A nanobody against a Deinococcus copper amine oxidase-like domain

The starting design was a nanobody that rested all three of its binding loops, the CDRs, on a copper amine oxidase-like N-terminal domain-containing protein from Deinococcus.

Target: MTNLALPSRSRVVRRLLLSALLTLPAASAQTLILNGKVSNEKTVVVGGKVYVPLSALPSLGVQVSSGSGVTSLTGGKAVATAPSTSTPAANNGSGGVNQKASVSGCINEWLFNGVWRMRVTKVMPIKDEAGYNYGSGWGIAVEIRNGTAQTIRLADTGIVYNGAMNLAFSDGDSWAKDTREGWQDKTYAKLPQGAGFLYTFRMYPEAKMADADVLAKPPQKFLLENLKKIDSDLKNVGFTVPDPSFRVDLTCKK

Starting nanobody: QVQLVESGGGLAKPGGSLRLSCVATGTDFDILIAGWYRQAPGKDRELVAEIWPGGKTDYADSVKGRFTISRDDAKNAVYLQMSDLKSEDTAVYYCNIFVMELPGGYIEYKSYWGQGTRVTVSS

Modelled complex:
Amino acid sequence: MTNLALPSRSRVVRRLLLSALLTLPAASAQTLILNGKVSNEKTVVVGGKVYVPLSALPSLGVQVSSGSGVTSLTGGKAVATAPSTSTPAANNGSGGVNQKASVSGCINEWLFNGVWRMRVTKVMPIKDEAGYNYGSGWGIAVEIRNGTAQTIRLADTGIVYNGAMNLAFSDGDSWAKDTREGWQDKTYAKLPQGAGFLYTFRMYPEAKMADADVLAKPPQKFLLENLKKIDSDLKNVGFTVPDPSFRVDLTCKK
Amino acid sequence: QVQLVESGGGLAKPGGSLRLSCVATGTDFDILIAGWYRQAPGKDRELVAEIWPGGKTDYADSVKGRFTISRDDAKNAVYLQMSDLKSEDTAVYYCNIFVMELPGGYIEYKSYWGQGTRVTVSS
Repeated sequence: MTNLALPSRSRVVRRLLLSALLTLPAASAQTLILNGKVSNEKTVVVGGKVYVPLSALPSLGVQVSSGSGVTSLTGGKAVATAPSTSTPAANNGSGGVNQKASVSGCINEWLFNGVWRMRVTKVMPIKDEAGYNYGSGWGIAVEIRNGTAQTIRLADTGIVYNGAMNLAFSDGDSWAKDTREGWQDKTYAKLPQGAGFLYTFRMYPEAKMADADVLAKPPQKFLLENLKKIDSDLKNVGFTVPDPSFRVDLTCKK
Repeated sequence: QVQLVESGGGLAKPGGSLRLSCVATGTDFDILIAGWYRQAPGKDRELVAEIWPGGKTDYADSVKGRFTISRDDAKNAVYLQMSDLKSEDTAVYYCNIFVMELPGGYIEYKSYWGQGTRVTVSS
């Protein structure tokens, strides 16, 4: 990793130590749910990235064709689209035969879970904020918009104002500590159709780290958890996915 | 690849002013953190000033109140306005940037350094 520390002549090759670190990367598997059913296949997680077997895709309506060094995918709707006036605003709990299991995408990609539209607009290092003494961390700027025809609040639609966000890293670490400055106000704001807001989640390690160590460890994934709960007073509002949490790959940008 | 061009160094008298500039060029990058470092003869390189996203700044104690760092993201430029110069400010000044790059659709974070611009403060 390139460091921000003051360079002197610091390049040292330690051949002996590198031999001990040639173990295979940790690969892990997560339970894979396809259209609400547990699959016999699992994901593969390598370097903080989650991969799905191509054999899982036909059950989602995606045709897979491979040959001559090319894999071609056709069909299926892979991600939520950005809000538009022609997009149905409300789906009251209903799902279609091609409903996605969860909502994921890259930076600047609009995601839609049937209720909320969200995109990560910027990932940036952040300096210690006054009064918190958390050291440096990573800021995740988002835009969130009401994708329904009704006035709704995040708090009534499964977003908890404490503990909903996680930042994951390639070494398997994750951060859940944040400042939550103004977040509660956002989660309780009444948002009419098409309205939304900008917010920056300011995420920090549990134990304070030096600035150089923070900068050498950029985040890989952002999770905004949704508990899949809708206030009983909301009619004609429903998620279009079994897991309405947003999972953003911070290593790509659209 | 990102490249840095520094300018604005030179000779100044004590109490004088200089403005250093650093312009980054390249494709598919964003400057996240920018800073100025300096190295006087026989001494280690030291941080002078840095500016973080959102405009948060940090300064070495020896330059607080005399130097101002700023940035112009539209030009990919970083500036150091040096006022009330003192002889101990004599050094080679280096621009440093921490950037996000997007090679091949993947995000990478890297630091880049300028070649240095000399500032001499003498009567």

Residues are numbered sequentially along each chain, without an antibody numbering scheme. In CDR1, L32 and I33 lay against target P125, with I33 also reaching target L215. In CDR2, W52 spanned target P125, I126, K127, S136 and D211, while E50 formed a salt bridge with target K127. In CDR3, F98 met target L215, Y109 leaned on target W138 and P218, and I107 made a backbone hydrogen bond to target T251.

All structures and outcomes here were computed rather than measured, by comparing predicted interfaces. Each trial mutated the best nanobody so far, called the reference.

The first trial combined P53H, N96R and F98L, and ranked far lower than the start. No reliable pose emerged. P53 had rested on target M124 and P125, F98 had covered target L215, and N96 had no steady contact. Two nonpolar contacts were altered as a charge was added, so the cause could not be separated.

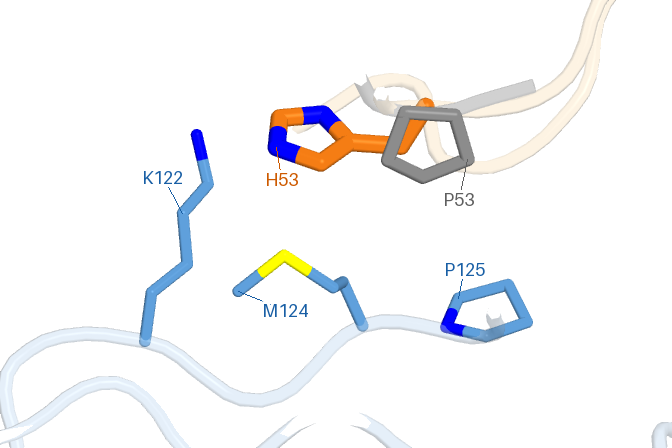
P53H near target K122, M124 and P125, with the old side chain gray, the new one orange and target residues blue. In every panel, a dashed line is a polar contact in that particular model; a bond that most other predictions lack is treated as absent in the text.

Trial 2, with F98Y, Y106A and S111H, scored below the reference. Y98 kept target L215, A106 gained a backbone hydrogen bond to target T251, and position 111 stayed out of contact. The nanobody shifted, bringing D30 and I31 to target K122 but losing the L32 contact, the E50 salt bridge and the I107 hydrogen bond. That exchange was apparently unfavorable.

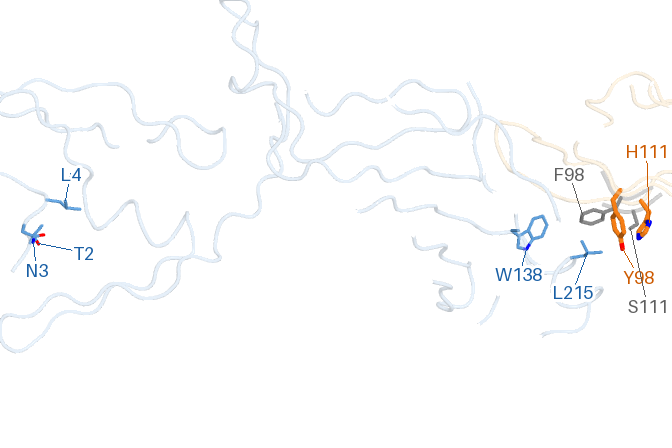
F98Y and S111H with target T2, N3, L4, W138 and L215.

F98L, I107V and S111R came next and were predicted to bind much worse. L98 still met target L215, and R111 found no steady partner. V107 touched target P218 and T251 but lacked the old backbone hydrogen bond. A similar shift toward target K122 again cost the L32 contact and the E50 salt bridge.

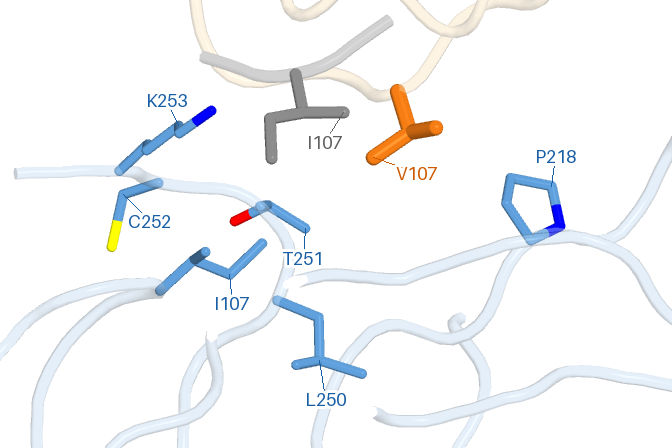
The nanobody's I107V with target P218 and L250 to K253.

Trial 4 made the single mutation W52F, which was predicted to be severely damaging. The model could no longer place the nanobody with confidence. Phenylalanine is also aromatic, but its single ring probably could not cover the stretch from target P125 to D211 as tryptophan had.

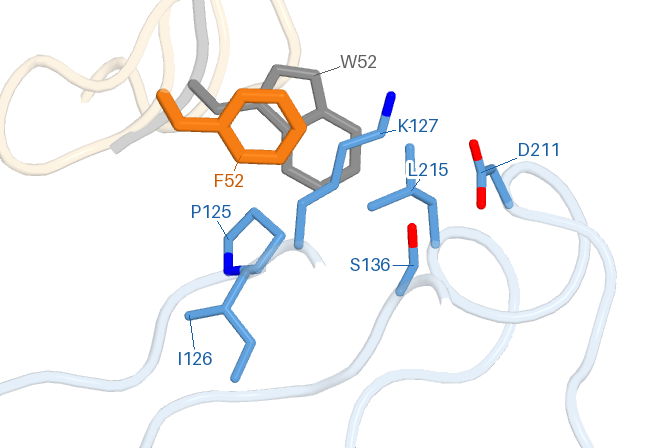
W52F among target P125, I126, K127, S136, D211 and L215.

Trial 5 made the single mutation D30E, which was predicted to bind better and became the reference. D30 had lacked a steady contact, whereas E30 formed a salt bridge with target K122. The pose adjusted, and G105 gained a backbone hydrogen bond to target K253. Aspartate had reached K122 only in poses that sacrificed other contacts, so glutamate's extra carbon plausibly let it bridge the gap without that cost.

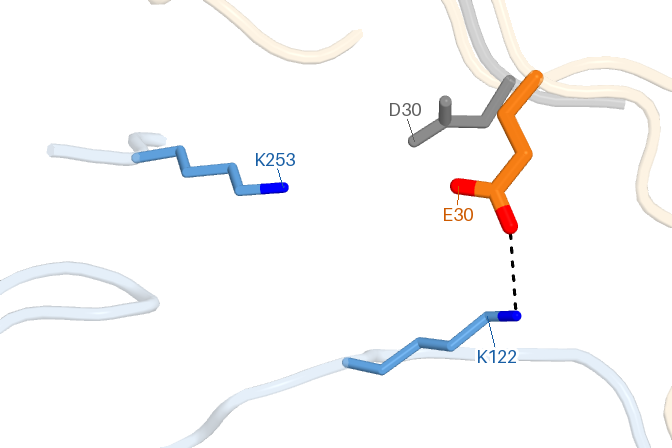
D30E with target K122 and K253.

In trial 6, F98Y, L102G and Y106K together ranked far lower, with no dependable pose. In the reference, F98 touched target W138 and L215, L102 lay against target K253, and Y106 only grazed target T251. Glycine removes a side chain and loosens a loop, making L102G a reasonable but unproven suspect.

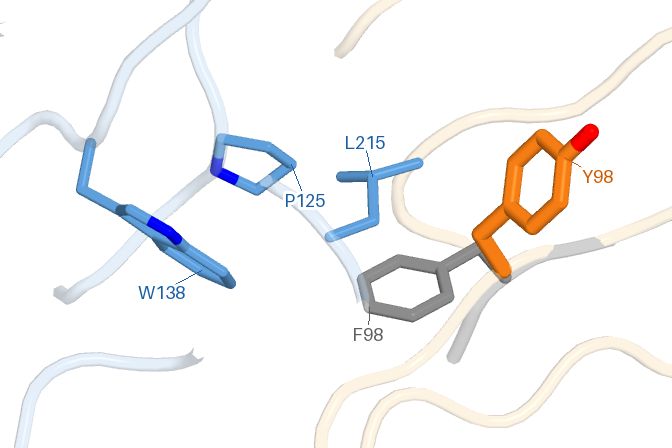
F98Y laid onto the earlier pose, with target P125, W138 and L215.

Trial 7 tested F98Y alone, and it scored level with the reference, which stayed in place. Tyrosine kept both contacts and added a hydrogen bond to the backbone of target L215. Burying a hydroxyl costs its bonds to water, which may have cancelled the gain. F98Y alone therefore did not account for trial 6.

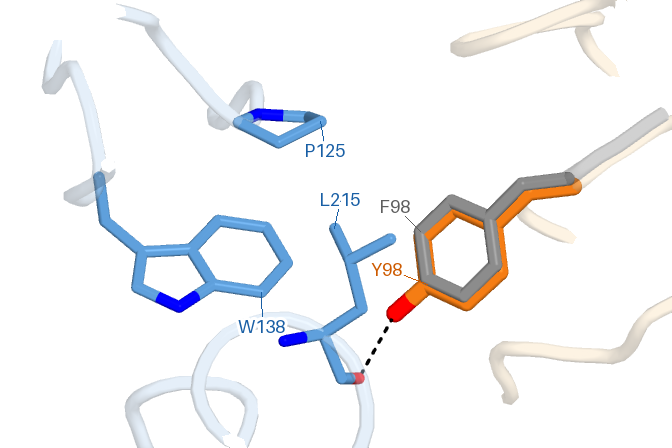
F98Y beside target P125, W138 and L215.

The eighth trial, L32A, I33V and K56H, scored far below the reference and gave no trustworthy pose. It shortened both CDR1 side chains on target P125 and replaced the lysine lying against target K127. Thinner cover over the proline may have mattered, though no mutation was isolated.

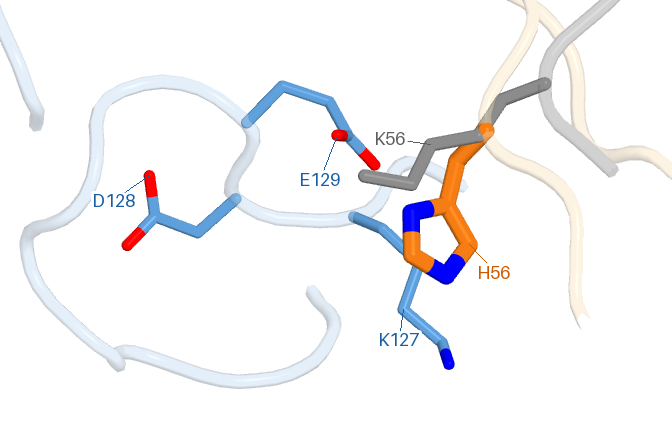
K56H near target K127, D128 and E129.

Trial 9 brought together W52Q, D58Y and G105A, and was predicted to bind much worse, with no settled pose. D58 had only brushed target K127, and G105 had bonded to the backbone of target K253. Given the W52F result, losing the broad tryptophan surface could have been enough by itself.

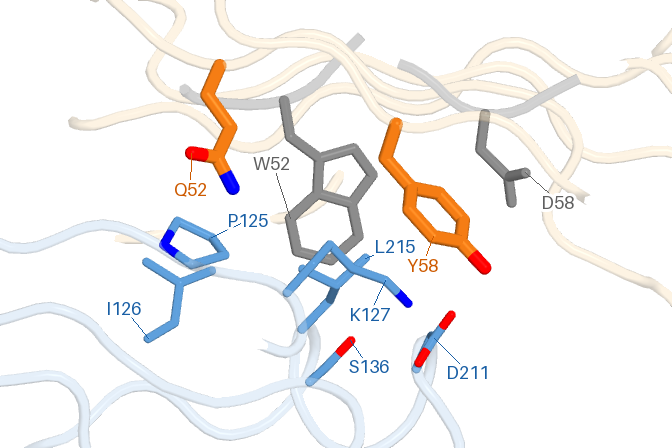
W52Q and D58Y with target P125 to K127, S136, D211 and L215.

F98Y, E101L and I107V, in trial 10, were predicted to be tolerated, ranking about even, and were not carried forward. Y98 repeated its hydrogen bond to target L215, and position 101 remained out of contact. This time V107 kept the backbone bond to target T251 and also touched target C252, suggesting that valine itself had not been the main problem in trial 3.

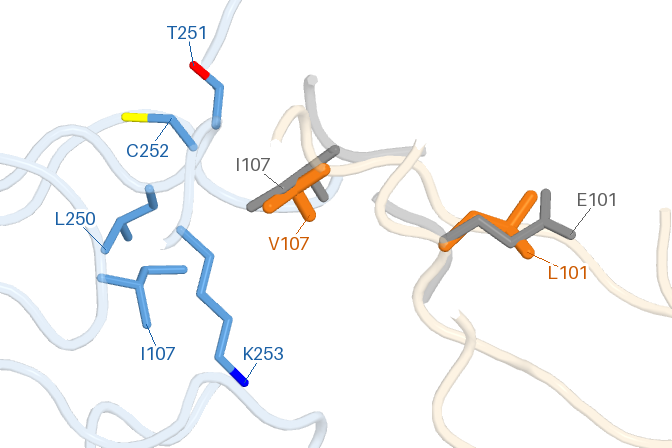
I107V and E101L with target L250 to K253, the old nanobody laid onto the new pose.

Trial 11 combined I33V, K56T and Y106K, which ranked higher and became the reference. V33 still met target P125 and L215, T56 stayed against target K127, and K106 merely grazed target T251. W52 gained a contact with target L215. Removing a positive charge beside K127 may have helped, and the smaller valine may have made room for W52, but neither was tested alone. Evidently I33V and Y106K were not ruinous in themselves, despite trials 8 and 6.

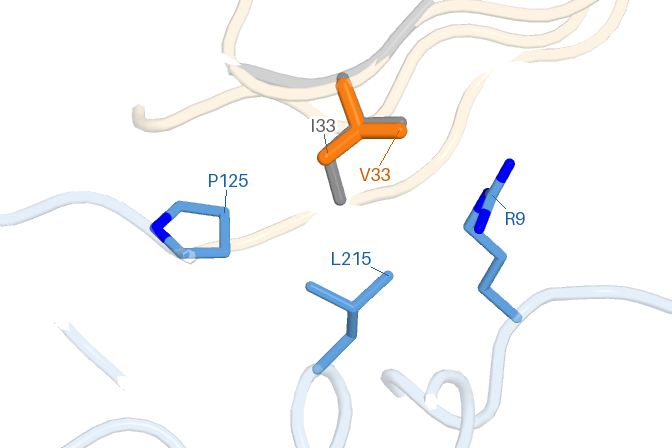
I33V with target R9, P125 and L215, the old nanobody laid onto the new pose.

In trial 12, E30I, G105Y and I107N scored far below the new reference, and no convincing pose formed. Isoleucine could not make the salt bridge to target K122. The other mutations altered both residues that bonded to the target backbone at T251 and K253, so either end of the interface could have given way.

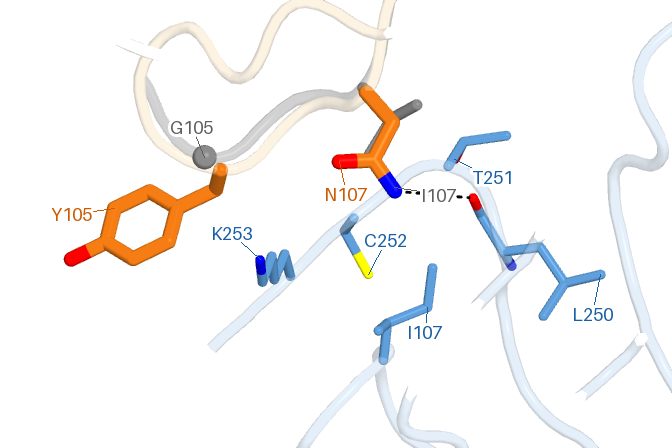
The nanobody's I107N and G105Y with target L250 to K253.

Trial 13 made the single mutation Y109N, predicted to be severely damaging. The pose became uncertain. Tyrosine had rested on the rings of target W138 and P218, and a small polar amide probably offered too little surface to replace it.

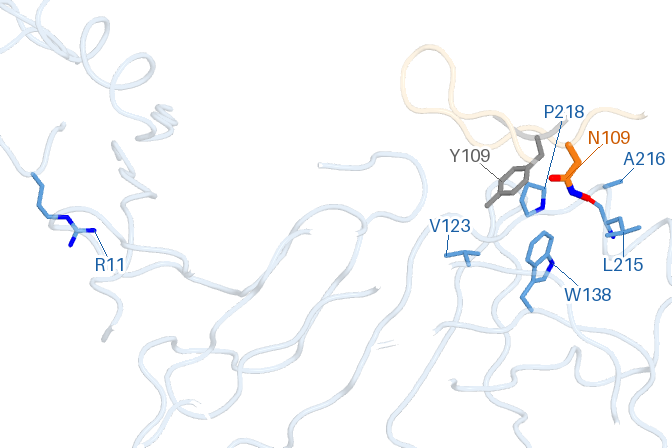
Y109N with target R11, V123, W138, L215, A216 and P218.

Trial 14, with F98Y, G105W and S111V, ranked lower. Y98 again bonded to the backbone of target L215, W105 kept the backbone bond to target K253 and added a contact with target C252, and V111 had no steady partner. The contacts did not explain the drop.

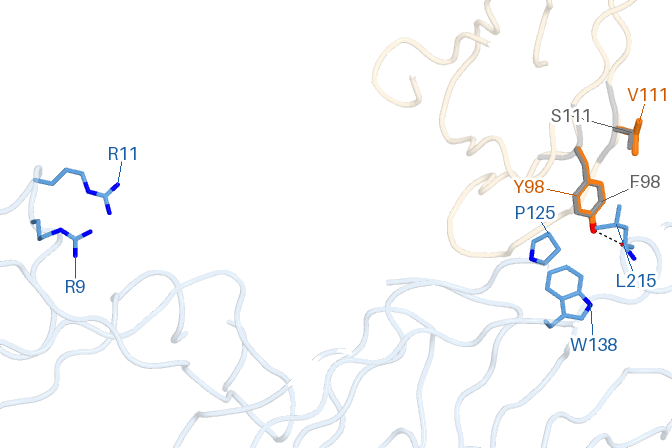
F98Y and S111V with target R9, R11, P125, W138 and L215.

The best design overall came from trial 11 and carried D30E, I33V, K56T and Y106K. It was predicted to bind better than the start, with a confidently modelled interface in which D58 also formed a salt bridge with target K127.

Final nanobody: QVQLVESGGGLAKPGGSLRLSCVATGTDFEILVAGWYRQAPGKDRELVAEIWPGGTTDYADSVKGRFTISRDDAKNAVYLQMSDLKSEDTAVYYCNIFVMELPGGKIEYKSYWGQGTRVTVSS

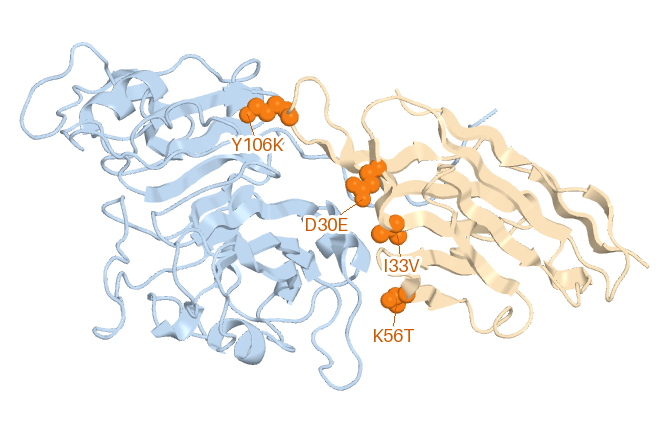
The final complex, with the target pale blue, the nanobody pale orange and side chains that differ from the start as orange spheres.

Against this target, the predictions favored two large aromatic anchors: tryptophan at 52 across target P125 to K127, and tyrosine at 109 on target W138 and P218. Around them, the best design kept nonpolar L32, V33 and P53 on target P125 and L102 on target K253, while either phenylalanine or tyrosine at 98 suited target L215. The target's lysines were best met by acids, with glutamate at 30 for K122, and E50 and D58 for K127 beside a neutral T56. Glycine at 105 and isoleucine or valine at 107 supported backbone bonds to target K253 and T251. The predictions argued against shrinking either anchor, and against poses that reached K122 by giving up contacts at P125 and K127.